The target is the uncharacterized protein AF_1724 from Archaeoglobus fulgidus.

Target sequence: MEEKFRNCILGLAVGDALGMPVEGLSIENIRQLYGEVRDFLPSPYGDLNAGEWTDDTEQMVVLAESILETVYFDPENFAERLKRWFLETNSRRIGPSSTKAISNLMRGVHWTRAGVFSDTCGAAMRVAPIGLVYHFSLNLVERYAEISARVTHTGTAAIGGAVAVAVAIACNVLDFSDEEMLEEVLRRVEAYDNLLAEKIRYANEISDRDVEYAVEKLGNSISSLDVVPMAFYSYFAGKDFEESLIKAVNAGGDADSIAAICGAIKGAKGFAIPERWLEGLKDREFLEELATKLYELHMRIVKLT

Starting nanobody, numbered sequentially along the chain: QVQLQESGGGLVQAGGSLRLSCAASGYIDDINAMGWYRQAPGKEREFVAAIVLVGDTYYADSVKGRFTISRDNAKNTVYLQMNSLKPEDTAVYYCAAMYTERYTFTRYWGQGTQVTVSS

In silico complex, binder last:
Amino acid sequence: MEEKFRNCILGLAVGDALGMPVEGLSIENIRQLYGEVRDFLPSPYGDLNAGEWTDDTEQMVVLAESILETVYFDPENFAERLKRWFLETNSRRIGPSSTKAISNLMRGVHWTRAGVFSDTCGAAMRVAPIGLVYHFSLNLVERYAEISARVTHTGTAAIGGAVAVAVAIACNVLDFSDEEMLEEVLRRVEAYDNLLAEKIRYANEISDRDVEYAVEKLGNSISSLDVVPMAFYSYFAGKDFEESLIKAVNAGGDADSIAAICGAIKGAKGFAIPERWLEGLKDREFLEELATKLYELHMRIVKLT
Amino acid sequence: QVQLQESGGGLVQAGGSLRLSCAASGYIDDINAMGWYRQAPGKEREFVAAIVLVGDTYYADSVKGRFTISRDNAKNTVYLQMNSLKPEDTAVYYCAAMYTERYTFTRYWGQGTQVTVSS
Repeated sequence: MEEKFRNCILGLAVGDALGMPVEGLSIENIRQLYGEVRDFLPSPYGDLNAGEWTDDTEQMVVLAESILETVYFDPENFAERLKRWFLETNSRRIGPSSTKAISNLMRGVHWTRAGVFSDTCGAAMRVAPIGLVYHFSLNLVERYAEISARVTHTGTAAIGGAVAVAVAIACNVLDFSDEEMLEEVLRRVEAYDNLLAEKIRYANEISDRDVEYAVEKLGNSISSLDVVPMAFYSYFAGKDFEESLIKAVNAGGDADSIAAICGAIKGAKGFAIPERWLEGLKDREFLEELATKLYELHMRIVKLT
Repeated sequence: QVQLQESGGGLVQAGGSLRLSCAASGYIDDINAMGWYRQAPGKEREFVAAIVLVGDTYYADSVKGRFTISRDNAKNTVYLQMNSLKPEDTAVYYCAAMYTERYTFTRYWGQGTQVTVSS
């Protein structure tokens, strides 16, 4: 169990760092510039070194530290920690929906009203700690994922995407088969956004097709309607962690979020992360310690109930 | 645009105190937060402290318990009380006013004031 927590957190950061250099590129652009991305690359914009991650991993850490402090998810604490992160971060890759929502919070708008009507994937990309800590109750995972999304996003696909990712992670920690996990995800997601549920189902159905076909059918934009289904496609299409992440990154578009989410879900299943990626990952020991703390929190909660 | 005027920097011995001031003038109505950042030679500018519109305060871990940020709304002025200063606190201190316009976050900077802490 602890290894699944570790591989989920590290897998998210590895995916983020692998996709970071090709964010915004088409499959054809990636092919022309790099051939196939298989390893960490520096940002072409000079803002990040190879193995460094972005706001995806940073916001996941913010959520993790929030629940480590409060034990149960407290949206007021999470909103407070997002404001602190926003003031402290040197990141230049903060999404516009997060920027507006956190600005609303700083003006004193309550977290129940601060979120913006947007379907961007910012809520789904950070949700992994909820799926890990609360996996003993899929209903609680769903509830907390929804609430965590609403702090910044009110779009139905954004909320449904956060639920999908958190539930998939929880199911994989519980050793569900892929078929059992998908059934739980679809049953819950369709209550939030039916098109998202349909696209996740289709992602599984086309898992034997190549990445170019998948991007044509599912999309690769920053929308949760594209990112989340593409992450599920990459999860199903790869035989191991490495193959899934290479497919996710080479999808292009919002590649860092596609690969971060894929890496989280694949790591939660217990797939081993290639050592060369772990050796190159920025702040590996910090992320490993974070995962251990989340596991110890989970064990503490289960002992009390 | 907002104009920010810092004052109160200087040379002080370790263990001493300084009080920085930042007066805001011009377009001040939409400021979401005001704060202090610092930059030591050869390092990136780092967060020190901030006070947000509703009055909540935030501190970097390295200064928590030693520094206090406060605001005088009548003067549109933000203060940083720096106690128990260490040589590691030596830096140029920048006042910042933080705006969100539409979907863009912007920090406007003062010209900076030097703080030097001798051992």

All structures and binding effects described here come from computation rather than measurement.

What happens when the binder's CDR1 takes the mutation p.Ile31Lys? The predicted effect is neutral. Ile31 has no steady contact with the target, and Lys31 only grazes target Arg107, so neither side chain appears to contribute much. Elsewhere, some hydrogen bonds form while others break. The starting design remains the best so far.

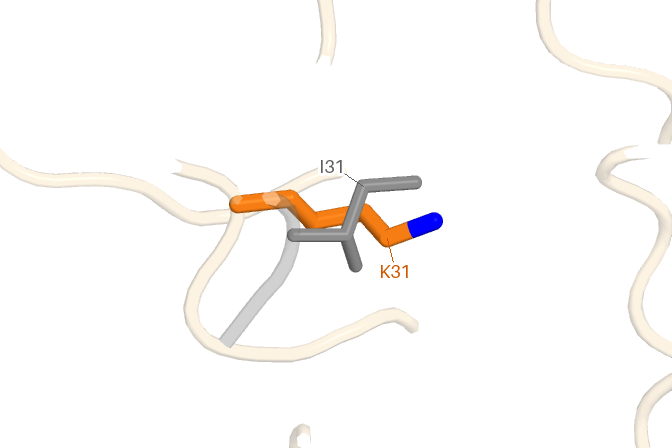
Close-up of p.Ile31Lys, with the old side chain in gray and the new one in orange; target residues, blue in other close-ups, are too distant to be drawn. Each close-up shows one of several predicted models, with close polar atoms joined by dashes; the text goes by what most predictions agree on, which may be fewer bonds.

How does the binder fare with p.Arg102Gln and p.Thr104Tyr together in CDR3? Predicted binding is essentially unchanged, and the pair is not kept. Position 102 gives up a faint contact with target Lys100, while Tyr104, like the threonine before it, merely brushes target Thr99. Both positions seem to lie at the margin of the interface.

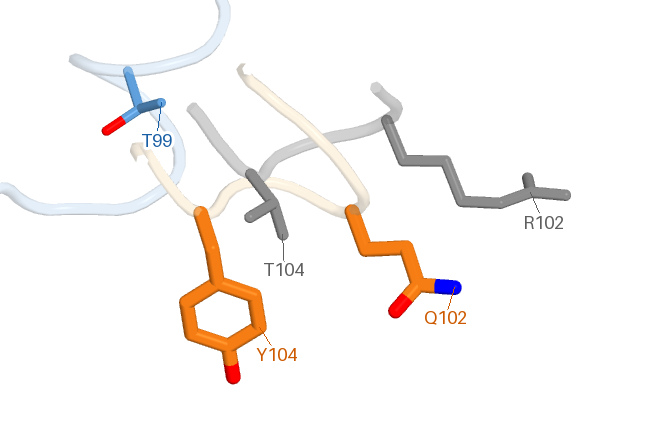
Close-up of p.Arg102Gln and p.Thr104Tyr, with target Thr99.

What about combining p.Ile31Ala and p.Asn32Asp in CDR1? The predicted effect is large and positive, making this the best design so far. Asp32 keeps the hydrogen bond that Asn32 makes to target Ser103, packs against Ser103 and Met106, and forms a salt bridge with target Arg107. The backbone of binder Asp30 also gains a hydrogen bond to that arginine, which Ala31 hardly reaches. A short acidic side chain suits a site beside a hydroxyl and a positive charge, but the mutations arrive together, so the gain belongs to the pair.

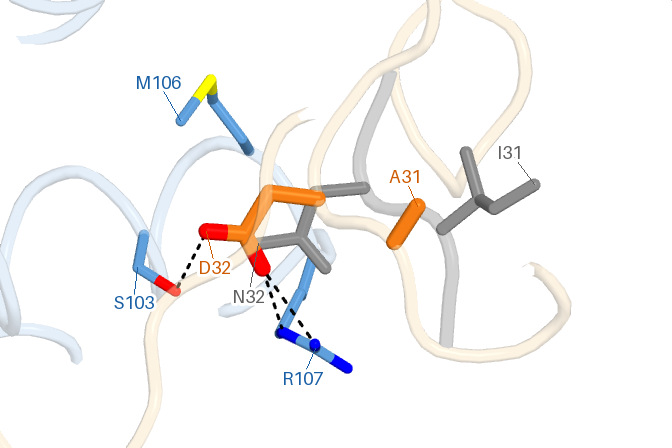
Close-up of p.Ile31Ala and p.Asn32Asp, with target Ser103, Met106 and Arg107.

What does an aromatic ring do at the same site, with p.Asp32Tyr? Its predicted effect is probably negative, so Asp32 stays. Tyr32 rests against target Ser103, Met106 and Arg107, but makes neither the hydrogen bond nor the salt bridge. Binder Val52, Leu53 and Tyr58 each lose a packing contact too, which suggests that the bulky ring disturbs the fit of CDR2.

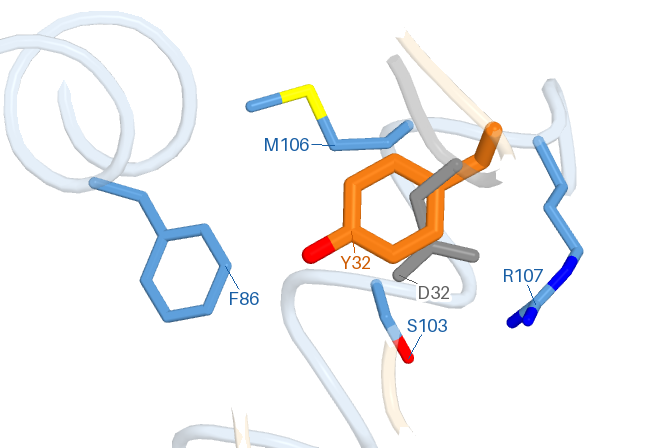
Close-up of p.Asp32Tyr, with target Phe86, Ser103, Met106 and Arg107.

How does p.Phe105Lys in CDR3 affect the design? The predicted effect is positive, and the mutation is carried forward. Phe105 only packs against target Phe86. Lys105 preserves that contact and adds a hydrogen bond to the Phe86 backbone, while binder Met98 also comes to lie against Phe86. Lysine plausibly fits because its long hydrocarbon stem can pack while its amino tip reaches a backbone carbonyl.

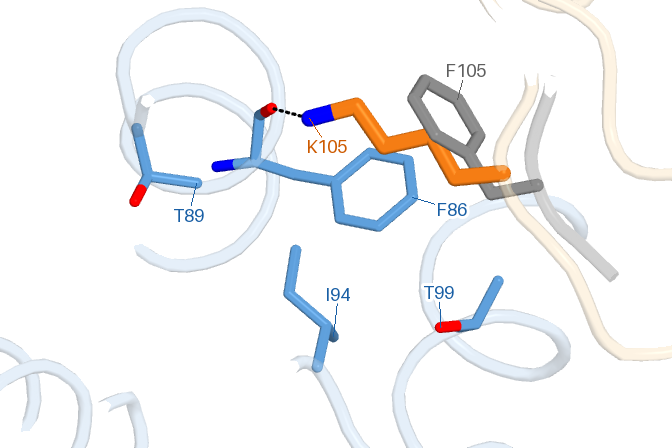
Close-up of p.Phe105Lys, with target Phe86, Thr89, Ile94 and Thr99.

What follows from p.Ala50Gln in CDR2? Here the predicted effect is strongly negative, and Ala50 is retained. The alanine's methyl group sits against target Leu87. With glutamine, the complex cannot be modelled with confidence, so there are no new contacts to interpret. A reasonable inference is that this hydrophobic spot cannot accommodate a longer, polar side chain.

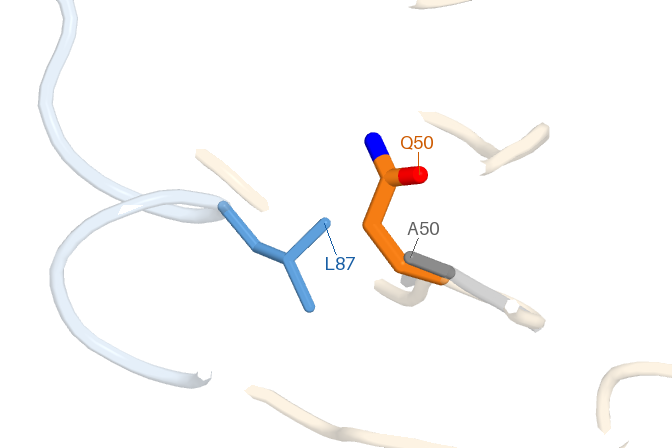
Close-up of p.Ala50Gln, with target Leu87.

What if the binder's own Arg107, in CDR3, is changed by p.Arg107Met? This variant has a positive predicted effect and becomes the best design so far. The arginine's hydrogen bond to the backbone of target Thr89 disappears, and Met107 makes no lasting contact with the target. Binder Met98 does gain packing against target Met106, so the benefit may be indirect, but the contacts at position 107 do not explain it.

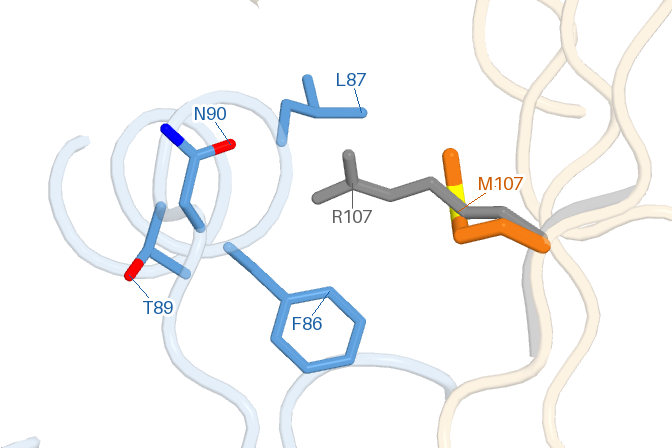
Close-up of the binder mutation p.Arg107Met, with target Phe86, Leu87, Thr89 and Asn90.

How does CDR2 respond to p.Val54Lys? The predicted effect is negligible, so the mutation is set aside. Val54 touches both Arg107 and Gly108 of the target, whereas Lys54 touches only Gly108. Binder Met98 also loses its contact with target Met106. Neither lost contact appears decisive.

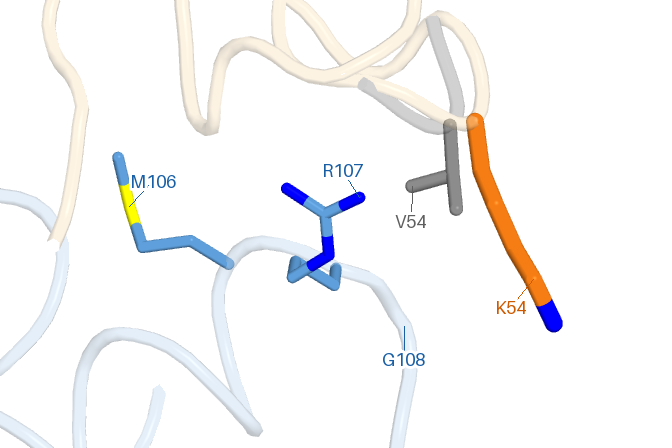
Close-up of p.Val54Lys, with target Met106, Arg107 and Gly108.

And what of a shorter polar residue there, p.Val54Asn? Again the predicted effect is neutral, and the best design so far is unchanged. Asn54 keeps the contact with target Gly108 and loses the one with target Arg107. The backbones of binder residues 53 and 54 now both form hydrogen bonds with the backbone of target Met106. Extra hydrogen bonds, then, do not guarantee a better prediction.

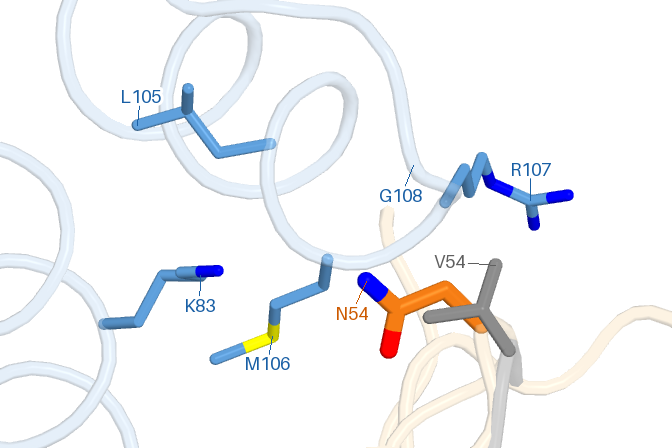
Close-up of p.Val54Asn, with target Lys83, Leu105, Met106, Arg107 and Gly108.

Back in CDR1, what does p.Asp32Gln do? Predicted binding stays about level, and Asp32 is kept. Gln32 gives up the contacts with target Ser103 and replaces the salt bridge to target Arg107 with a hydrogen bond and packing. Among other shifts, binder Asp30 loses its bond to that arginine and binder Arg45 gains one to target Asn90. A negative charge at position 32 therefore seems dispensable when another polar group engages target Arg107.

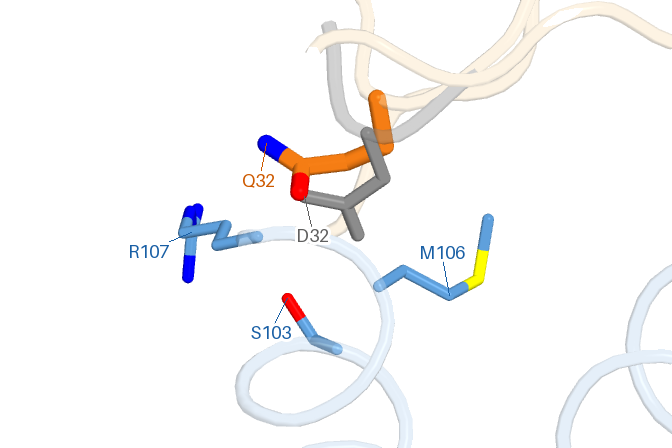
Close-up of p.Asp32Gln, with target Ser103, Met106 and Arg107.

What comes of removing a CDR2 side chain with p.Val54Gly? The predicted effect is slightly positive, enough to make this the best design so far. Valine's packing against target Arg107 and Gly108 gives way to backbone hydrogen bonds between binder residues 53 and 54 and target Met106. Binder Asp56 also gains a salt bridge with target Lys83. The Asn54 variant has the same backbone bonds without a benefit, so the small gain may instead reflect the salt bridge or glycine's freedom to bend the loop.

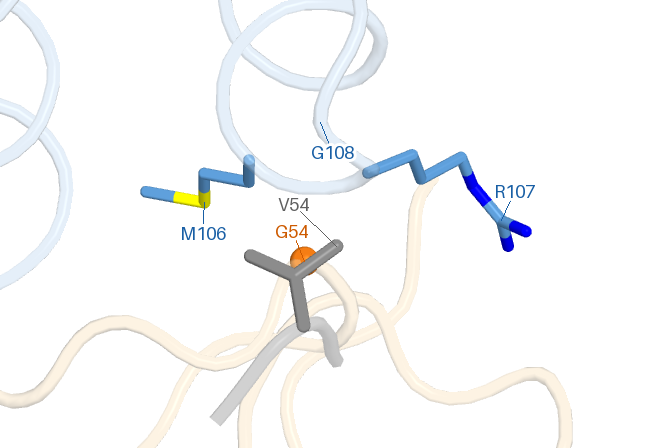
Close-up of p.Val54Gly, with target Met106, Arg107 and Gly108.

How do p.Leu53Tyr and p.Tyr58Trp in CDR2 play out alongside p.Lys105Leu in CDR3? Together they have a slightly negative predicted effect and are not carried forward. Tyr53 still lies against target Arg107, but both backbone bonds to target Met106 are gone. Trp58 spreads over target Glu80, Lys83, Arg84 and Leu87, without tyrosine's hydrogen bonds to Glu80 and Lys83. Leu105 touches target Phe86 and Arg92, but lacks lysine's bonds to the backbone of Phe86 and Thr89. Broader packing seems not quite to repay the lost hydrogen bonds, though no single mutation can be blamed.

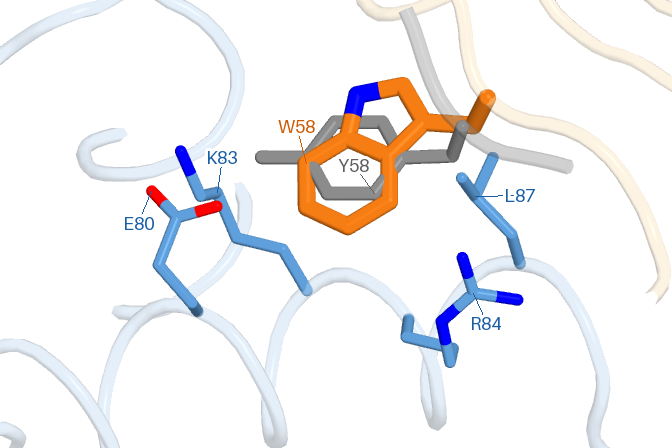
Close-up of p.Tyr58Trp, with target Glu80, Lys83, Arg84 and Leu87.

What happens with p.Tyr58Gln and p.Lys105Met at two of those positions? The predicted effect is large and negative, so both are dropped. Gln58 keeps the hydrogen bond to target Glu80 and the contact with Leu87 but no longer engages Lys83, and the backbone of binder Tyr59 loses its bond to target Arg84. Met105 packs against target Phe86 without bonding to the backbone. The previous variant also lacks Lys105 and suffers much less, which hints that the ring at position 58 matters, although neither variant isolates it.

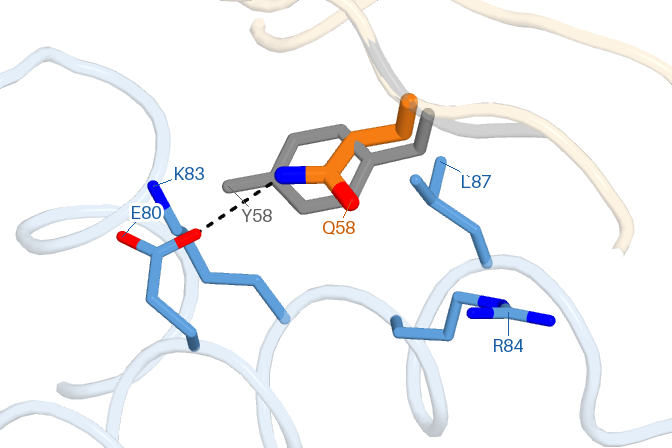
Close-up of p.Tyr58Gln, with target Glu80, Lys83, Arg84 and Leu87.

What is the result of p.Asp32Arg in CDR1 with p.Thr100Asn and p.Tyr103Asn in CDR3? A slightly negative predicted effect leaves the best design so far in place. Arg32 preserves the contacts with target Ser103 and Met106, but sets a positive charge against target Arg107 in place of the salt bridge. Binder Asp30 also loses its backbone bond to that arginine. Like the residues they replace, Asn100 touches target Ser103 and Asn103 touches target Pro96 and Lys100. Charge repulsion is a plausible cost, but it cannot be separated from the CDR3 changes.

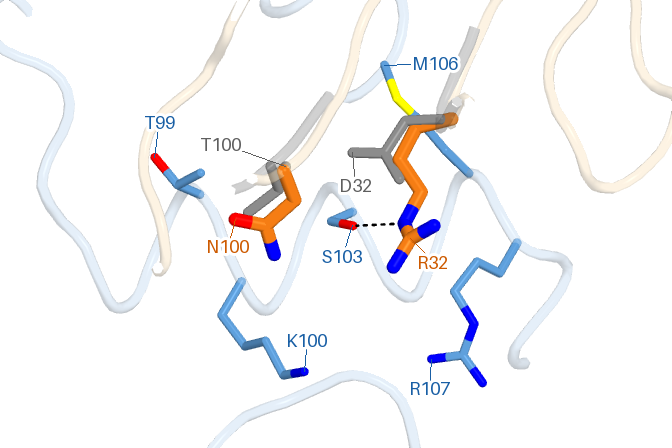
Close-up of p.Asp32Arg and p.Thr100Asn, with target Thr99, Lys100, Ser103, Met106 and Arg107.

The best design overall carries p.Ile31Ala, p.Asn32Asp, p.Val54Gly, p.Phe105Lys and p.Arg107Met. It is predicted to bind far better than the starting nanobody, and its interface is modelled with confidence.

Final sequence: QVQLQESGGGLVQAGGSLRLSCAASGYIDDADAMGWYRQAPGKEREFVAAIVLGGDTYYADSVKGRFTISRDNAKNTVYLQMNSLKPEDTAVYYCAAMYTERYTKTMYWGQGTQVTVSS

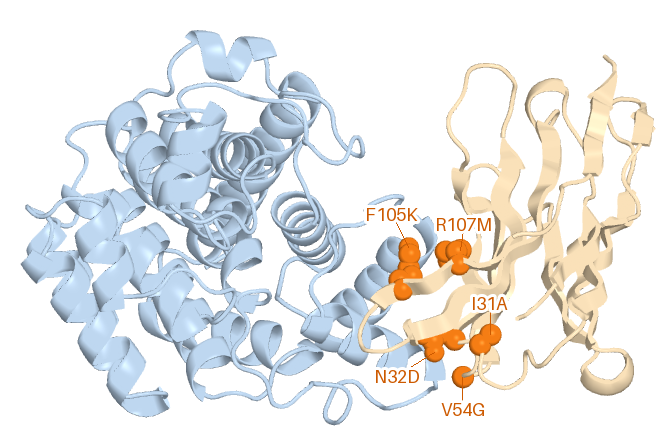
The whole final complex, with the target in pale blue, the binder in pale orange and the side chains that differ from the start as orange spheres.

The predictions favor a binder that covers the target's hydrophobic Phe86, Leu87 and Met106 and makes polar contacts around them. Binder Phe47, Ala50, Tyr58 and Met98 gather around target Leu87, while binder Tyr37 bonds to its backbone. Position 50 appears to need a small side chain. At position 58 the favored residue is tyrosine, which combines a ring for packing with hydrogen bonds to target Glu80 and Lys83.

Facing target Ser103 and Arg107, the predictions favor binder Asp32 paired with Ala31, although glutamine at 32 does about as well. At binder position 105 they favor lysine, which both packs against target Phe86 and reaches the target backbone. Glycine has a slight edge at the tolerant position 54, and methionine is preferred to arginine at binder position 107, for reasons the contacts leave unclear.

The changes most clearly disfavored are glutamine at position 50 and the pairing of Gln58 with Met105. A bulky ring at position 32 is probably also worth avoiding. Smaller predicted penalties accompany the combinations that trade hydrogen bonds for packing or include a positive charge at position 32, next to target Arg107.